# Nanobody substitutions against a DUF952 protein

The target is a DUF952 domain-containing protein from Lysobacter.

Target sequence: MDNLFRVISAAELALATASGLVPRCPSDERSNCVHLNHRIDVETVANLYFTPDEAPVVLEIRRSDIEEGLAFAPPTEGKPFGQVTLARPNILLTSVVAVHPLDVVQFNSLPTFKFAAGA

Starting nanobody, numbered sequentially: QVQLVESGGGLVRTGGSLRLSCAASGSTFGDYGFKWYRQAPGLQREWIATITPRGGVSYASSVEGRFTGSRENEETVYLYLNNLEPEDTAVYYCEVLDLDTYETYWGQGTQVTVSS

Predicted starting complex, target first:
């Protein structure tokens, strides 16, 4: 079973390091769950929600730590990715197995994130 | 269905300033991503700024340092155009991403004209 992923800002990573918990984002608060992504959707999410000044990174989450409470929904009409949600208040930082970088490239003057990890 | 209102364009002299606004409504969660574009006569539409749902802002190099984007709230963003030059003359458009449906919407545009 493949691990799951979450994009967070550098500020969020600092909070996680201090507290031991990956912080909730506004979307988590609205839905009262934790949002995660499949590896193939990481670039899309990074580009929808982050800018380079936020210095986002990609957390890889050990699936075996979070198997209970996971829910998967396919993309609905118009959505660029399916939903992965976890029925828990937070993810423990100890469940993060890797912190991956995002590269920034320019595409038609638009800064664009690229996620190269996972070969 | 998302409704989108752009405003703030006009005629200004070189060195002048304007504030453009873009207000969206109609999403279930009221949560939007915003991008600003402009199109001068005879040119392709040019991306100039992104304002993310989280409040992060990025700029095209052509406007960085002169233009400032900000999020007033979840439904409204501004683009402050400072130190305007005749080359900034264009129709300015707001593109809005509805984060409930991931559909995008475009405004009608607001004309900015910079006279020498």
């Amino acid at each position: 079973m493949d691990n799951l992923f979450r994009v967070i800002s550098a500020a969020e990573l600092a909070l996680a390091t201090a507290s031991g918990l990956v912080p909730r984002c506004p979307s988590d608060e609205r839905s009262n769950c934790v949002h995660l992504n499949h590896r193939i959707d990481v670039e899309t999410v990074a580009n929808l929600y982050f800018t380079p000044d936020e210095a986002p990174v990609v957390l890889e989450i050990r699936r075996s730590d979070i198997e209970e409470g996971l829910a998967f929904a396919p993309p609905t009409e118009g959505k660029p990715f399916g939903q992965v949600t976890l029925a828990r208040p937070n993810i423990l930082l100890t469940s993060v197995v890797a912190v991956h970088p995002l590269d920034v490239v320019q595409f038609n003057s638009l800064p664009t994130f690229k996620f190269a990890a996972g070969a | 269905q998302v409704q989108l209102v752009e405003s703030g364009g006009g005629l200004v002299r070189t060195g002048g300033s304007l504030r453009l606004s873009c207000a969206a409504s109609g999403s279930t969660f009221g949560d939007y991503g915003f991008k600003w574009y402009r199109q001068a006569p005879g040119l392709q539409r040019e991306w100039i700024a992104t304002i993310t749902p989280r409040g992060g802002v990025s700029y095209a190099s052509s406007v960085e340092g002169r233009f400032t984007g900000s999020r007033e709230n979840e439904e409204t963003v501004y683009l402050y155009l400072n130190n305007l030059e005749p080359e900034d003359t264009a129709v300015y458009y707001c593109e809005v991403l509805d984060l409930d449906t991931y559909e995008t919407y475009w405004g009608q545009g607001t004309q900015v004209t910079v006279s020498s």

The structures and binding effects described here, however plausible, are computed rather than measured.

## Step 1: T52Y + V57N + T101Y

Problem: What do these CDR2 and CDR3 substitutions do to the starting nanobody?

Solution: Computed binding goes down sharply, and no reliable complex emerges. Originally, T52 rests against target Y49 and F50, while V57 and T101 only graze the target. Tyrosine may be too large at 52, though the three effects cannot be separated.

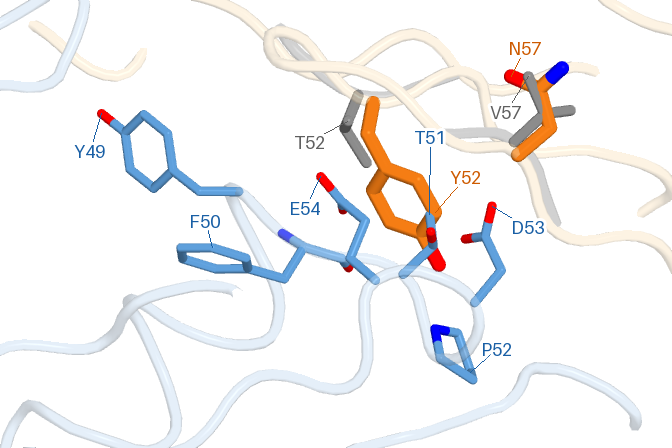
T52Y + V57N overlaid on the earlier pose near target Y49, F50 and D53, with old side chains gray, new ones orange and target residues blue. The close-ups each come from a single predicted structure, whose polar contacts are dashed; the discussion ignores those that don't recur across predictions.

## Step 2: F29Q + P53T

Problem: How does the starting design fare with polar residues at these CDR1 and CDR2 positions?

Solution: The pair is predicted to be very damaging, leaving the binding mode uncertain. F29 normally lies against target R30, and P53 against target Y49. Losing the aromatic surface, the loop-stiffening proline or both could be responsible.

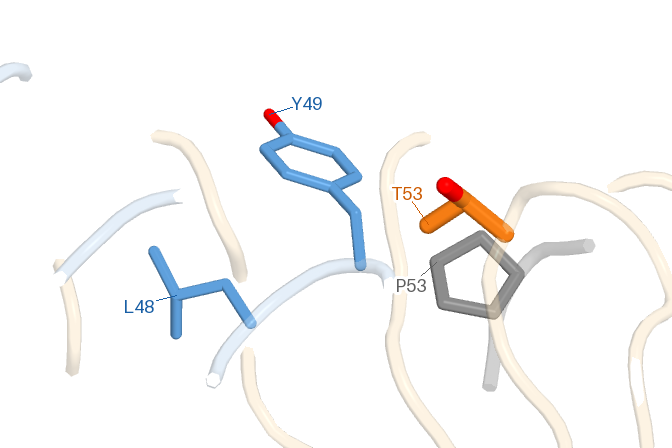
P53T beside target L48 and Y49.

## Step 3: F29I + G56I + D100G

Problem: What follows from one substitution in each CDR?

Solution: Affinity is expected to fall steeply, and the nanobody cannot be placed reliably. Isoleucine lacks the ring that F29 offers target R30, and may crowd position 56, where glycine skims target T51 and E54. D100G also removes a charge near target K79.

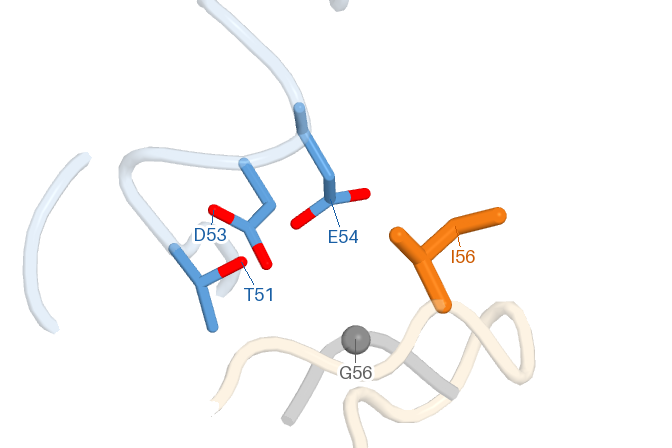
G56I near target T51, D53 and E54.

## Step 4: F29W + T52R + Y102V

Problem: What if positions 29 and 52 grow while 102 shrinks?

Solution: Computed binding drops heavily, with no dependable complex. In CDR3, Y102 spans target L48, K79, P80 and F81, a patch valine probably cannot cover. The larger residues may also disturb F29's contact with target R30 and T52's with target Y49 and F50.

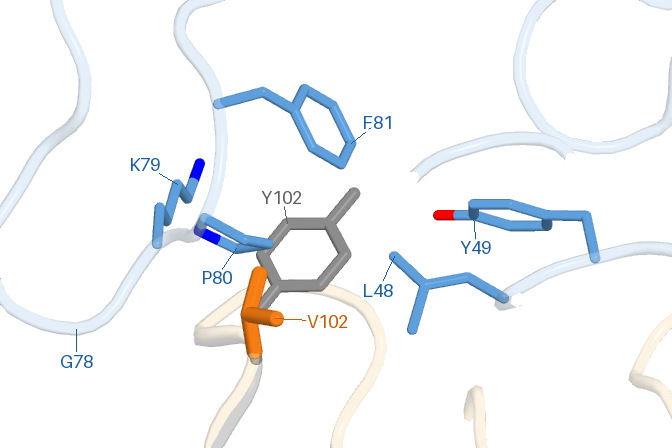
Y102V overlaid on the earlier pose near target L48, K79, P80 and F81.

## Step 5: D31N + R54G

Problem: How does removing a charge from both CDR1 and CDR2 affect the design?

Solution: It is predicted to be highly damaging, and the pose becomes uncertain. D31 pairs with target R30, while R54 pairs with target E12 and E54 and leans on target Y49 and F50. Neither replacement can form salt bridges, and glycine also gives up arginine's long contact surface. The starting design remains the running best.

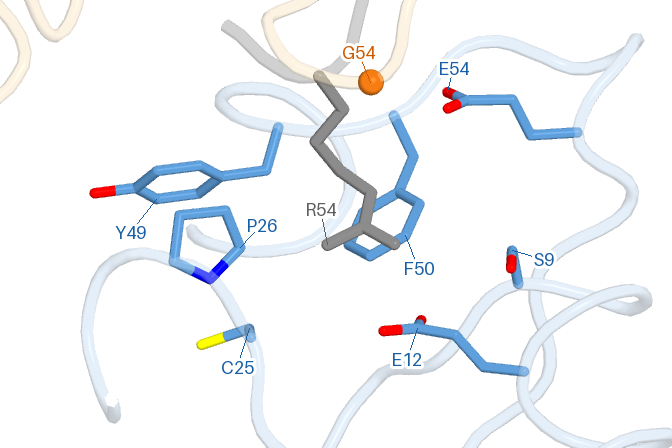
R54G near target E12, Y49, F50 and E54.

## Step 6: T52S + Y102F

Problem: What happens when CDR2 loses a methyl group and CDR3 a hydroxyl?

Solution: Computed binding goes up substantially, making this the running best. S52 keeps threonine's contact with target F50, leaves target Y49 and hydrogen-bonds to target E54. F102 loses the hydrogen bond to target Y49 but still covers target L48, K79, P80 and F81.

Nearby, T50 meets target T51 and the V57 backbone hydrogen-bonds to target D53, while R54 leaves target Y49. The smaller serine may let CDR2 settle more snugly, although either substitution could contribute.

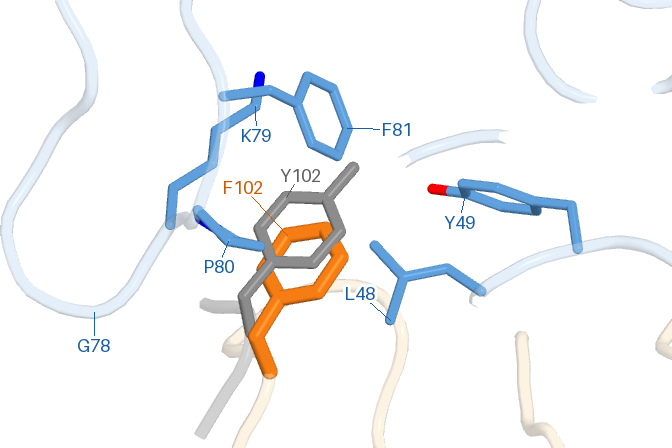
Y102F among target L48, Y49, K79, P80 and F81.

## Step 7: S52Y + G56L

Problem: How does the running best respond to larger side chains in CDR2?

Solution: They are expected to reduce affinity greatly, and no trustworthy pose results. S52 sits against target F50 and bonds to target E54, while G56 skirts target T51, D53 and E54. Crowding is a plausible cause.

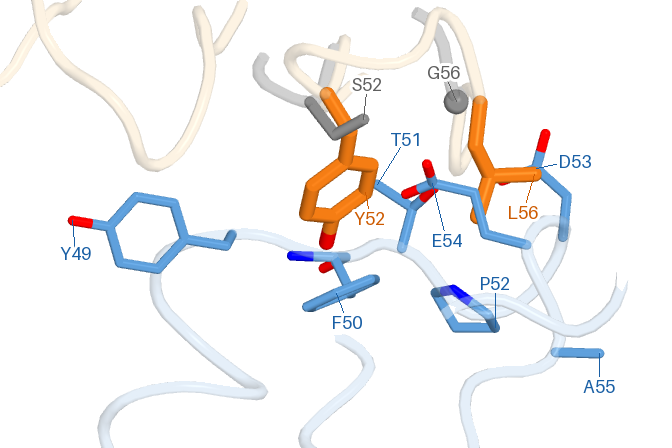
S52Y + G56L overlaid on the earlier pose near target F50, T51, D53 and E54.

## Step 8: T50A + S58T + L99V

Problem: What do these modest size changes in CDR2 and CDR3 do?

Solution: Together they are predicted to be severely damaging, with no reliable placement. T50 and S58 both touch target T51, and L99 touches target Y49. Shortening 50 and 99 may open gaps, while branching at 58 may fit poorly.

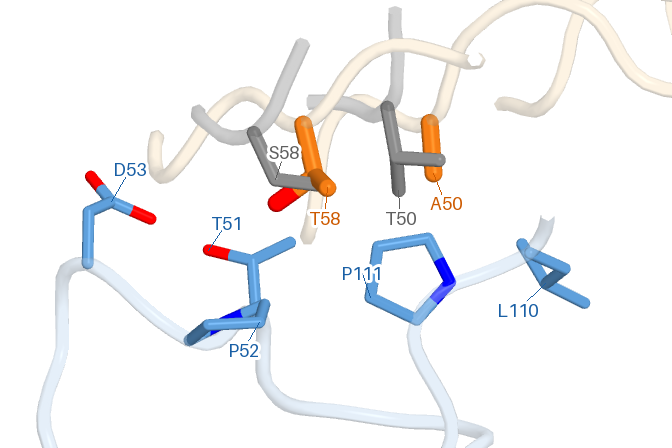
S58T + T50A near target T51, P52, L110 and P111.

## Step 9: S52T + E103R

Problem: What comes of restoring threonine at 52 while reversing a CDR3 charge?

Solution: Computed binding goes down a long way. T52 and R54 regain target Y49, but the hydrogen bonds from 52 to target E54 and from V57 to target D53 vanish. T50 also leaves target T51, and F29 leaves target R30. Position 103 makes no lasting contact in either form, which points to the added methyl at 52 without excluding a charge effect.

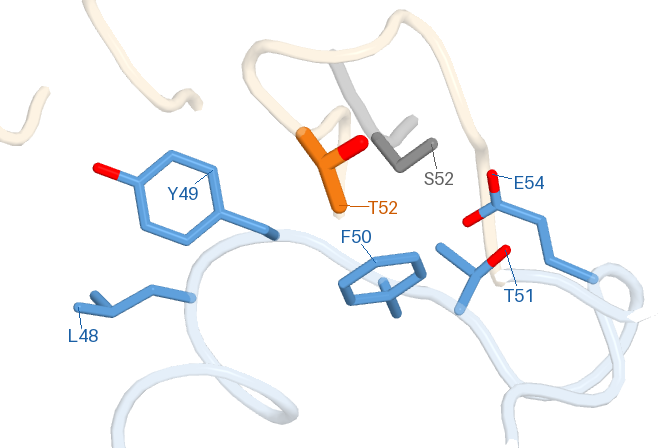
S52T near target Y49, F50 and E54.

## Step 10: K35R + T50V + P53A

Problem: How do these CDR1 and CDR2 substitutions compare with the running best?

Solution: A large loss of affinity is expected, and the complex is poorly defined. K35 only brushes target L110. Valine removes T50's hydroxyl beside target T51, and alanine removes P53's ring from target Y49, either of which might unsettle CDR2.

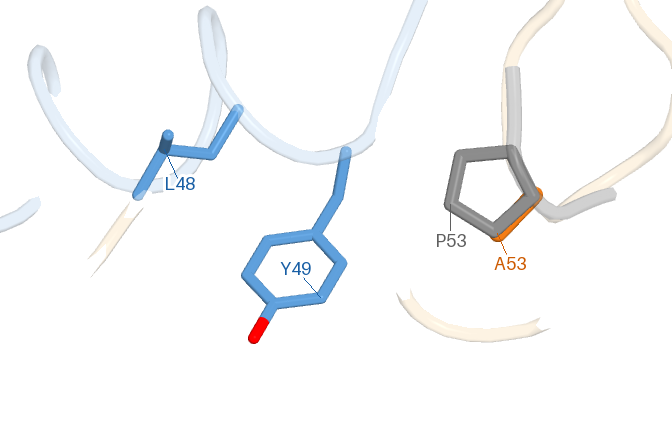
P53A overlaid on the earlier pose beside target L48 and Y49.

## Step 11: T28E + D31I + S58A

Problem: What results from moving an acidic residue within CDR1 and trimming position 58 in CDR2?

Solution: The combination is predicted to be advantageous and becomes the running best. I31 trades aspartate's salt bridge with target R30 for packing against target P26, S27 and R30. A58 still touches target T51, and E28, like threonine, makes no steady contact.

The F29 backbone now hydrogen-bonds to target R30, while R54 adds packing with target E12 and F102 with target Y49. This broader contact may outweigh the lost charge pair.

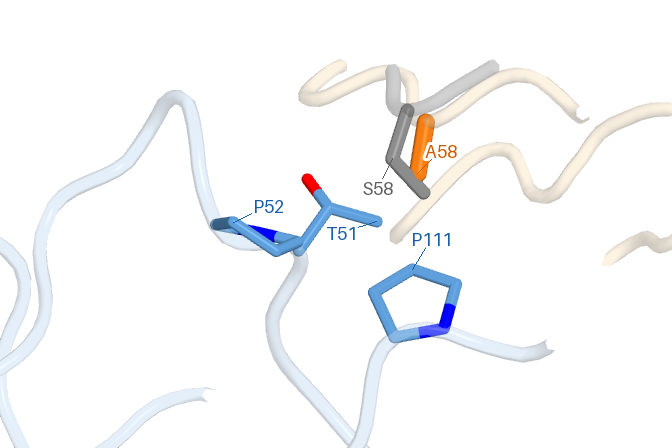
S58A near target T51, P52 and P111.

## Step 12: G30L + I31Q + G33R

Problem: What is the effect of three further CDR1 substitutions?

Solution: They are expected to enhance affinity, and all are carried into the running best. Their own contacts explain little: L30 loses glycine's faint touch on target R30, Q31 retains only target P26, and R33 newly grazes target N47 and L48.

However, E28 now forms a salt bridge with target R30, and F29 extends onto target P26 and S27. F29's backbone hydrogen bond and F102's contact with target Y49 disappear. Replacing the glycines may reshape CDR1 and position its other residues better.

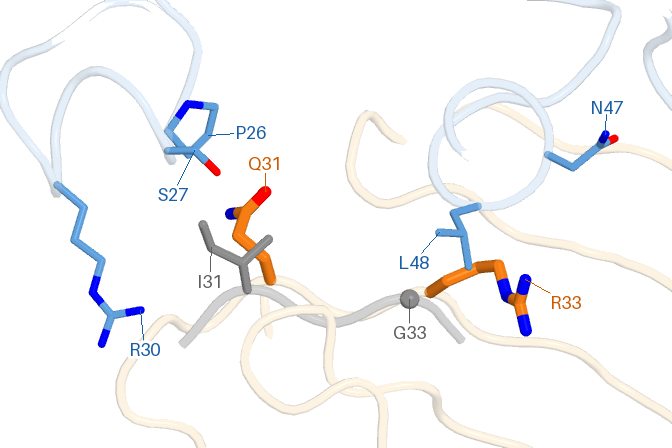
I31Q + G33R near target P26, S27, R30, N47 and L48.

## Step 13: Q31P + S52I + R54E

Problem: How does a CDR2 charge reversal fare alongside proline at 31 and isoleucine at 52?

Solution: Computed binding falls drastically, leaving no credible pose. Glutamate replaces the arginine that pairs with target E12, so repulsion is likely. Isoleucine cannot make S52's hydrogen bond to target E54, and proline may distort CDR1 beside target P26.

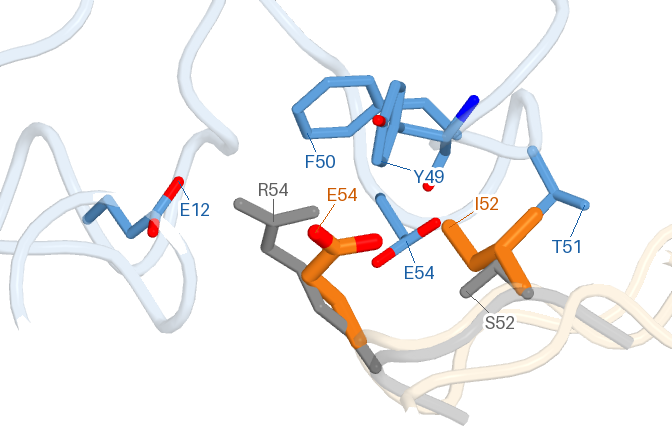
R54E + S52I overlaid on the earlier pose near target E12, F50 and E54.

## Step 14: S52T + L99Y + F102Y

Problem: What if 52 and 102 revert to their starting residues and 99 becomes tyrosine?

Solution: This is predicted to be strongly damaging, and the binding mode is unresolved. The reversions undo step 6, probably costing the hydrogen bond to target E54. Tyrosine may also be too bulky where L99 meets target Y49.

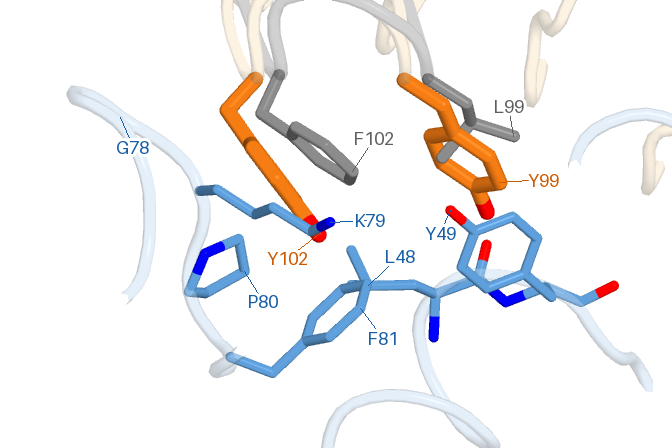
F102Y + L99Y overlaid on the earlier pose near target L48, Y49, K79 and F81.

## Step 15: S52H + P53V + F102E

Problem: What do two CDR2 substitutions and an acid in CDR3 bring?

Solution: They are expected to reduce affinity severely, with no reliable complex. Glutamate seems ill suited to the largely nonpolar surface F102 covers, despite target K79 nearby. Histidine may crowd target F50, and valine lacks the proline ring that meets target Y49.

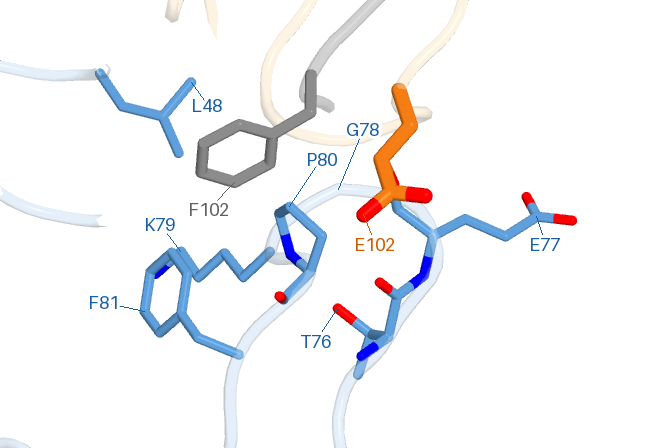
F102E near target L48, K79, P80 and F81.

## Step 16: G56S + F102I

Problem: How do serine in CDR2 and isoleucine in CDR3 affect the running best?

Solution: Computed binding goes down markedly. I102 holds target L48 and K79 but loses target P80 and F81, suggesting that the ring's reach matters. S56 now presses on target E54, and L99 gains target L48 and a backbone hydrogen bond to target Y49. Yet S52 leaves target F50, F29 leaves target S27, and E28 loses its salt bridge.

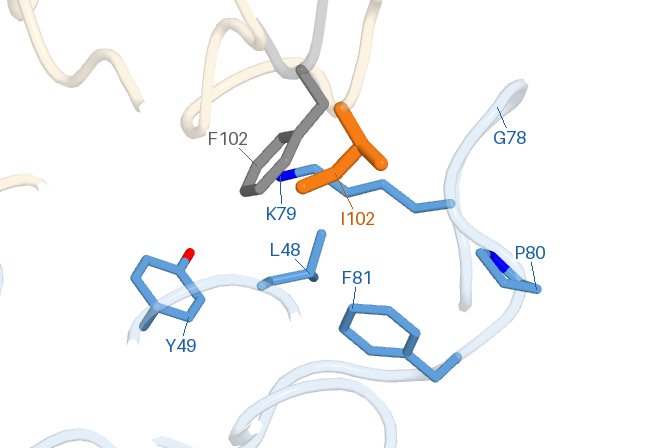
F102I near target L48, K79, P80 and F81.

## Step 17: G56Y + V57Q + T101I

Problem: What follows from enlarging positions 56 and 57 in CDR2 and 101 in CDR3?

Solution: A major drop in affinity is predicted. Y56 gains contact with target D53 and E54, but Q57 lacks V57's backbone hydrogen bonds to target T51 and D53. I101 loses threonine's slight touch on target E77. E28's salt bridge and F29's contacts with target P26 and S27 also go, perhaps because a bulkier CDR2 shifts the whole nanobody.

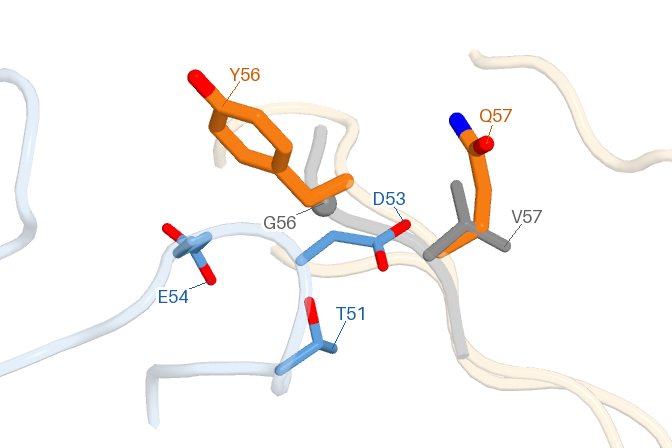
G56Y + V57Q beside target T51, D53 and E54.

## The final design

The best design comes from step 12, with computed binding far above the start and a confidently predicted interface. It carries T28E + G30L + D31Q + G33R + T52S + S58A + Y102F.

Final sequence: QVQLVESGGGLVRTGGSLRLSCAASGSEFLQYRFKWYRQAPGLQREWIATISPRGGVAYASSVEGRFTGSRENEETVYLYLNNLEPEDTAVYYCEVLDLDTFETYWGQGTQVTVSS

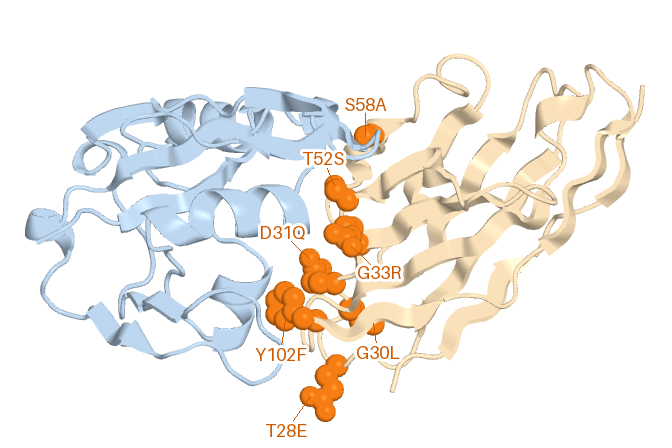
The final complex, with the target pale blue, the nanobody pale orange and side chains that differ from the start as orange spheres.

## What this target wants from a binder

The predictions favor a compact CDR2 along target Y49 to E54. That means a small hydrogen-bonding serine at 52, proline at 53, glycine at 56, and positively charged R54 facing target E12. T50 and A58 flank target T51, while V57 bonds through its backbone.

In CDR3, they favor aromatic F102 across target L48, K79, P80 and F81, with nonpolar L99 against target Y49. Framework W47 covers target L110 and P111. In CDR1, F29 lies over target P26, S27 and R30, and acidic E28 joins CDR3's D100 in pairing with target R30.

The predictions disfavor anything larger than serine at 52, side chains at 56, loss of the positive charge at 54, replacement of F29 or P53, and nonaromatic residues at 102. Every substitution was tried in combination, so these individual preferences remain inferences.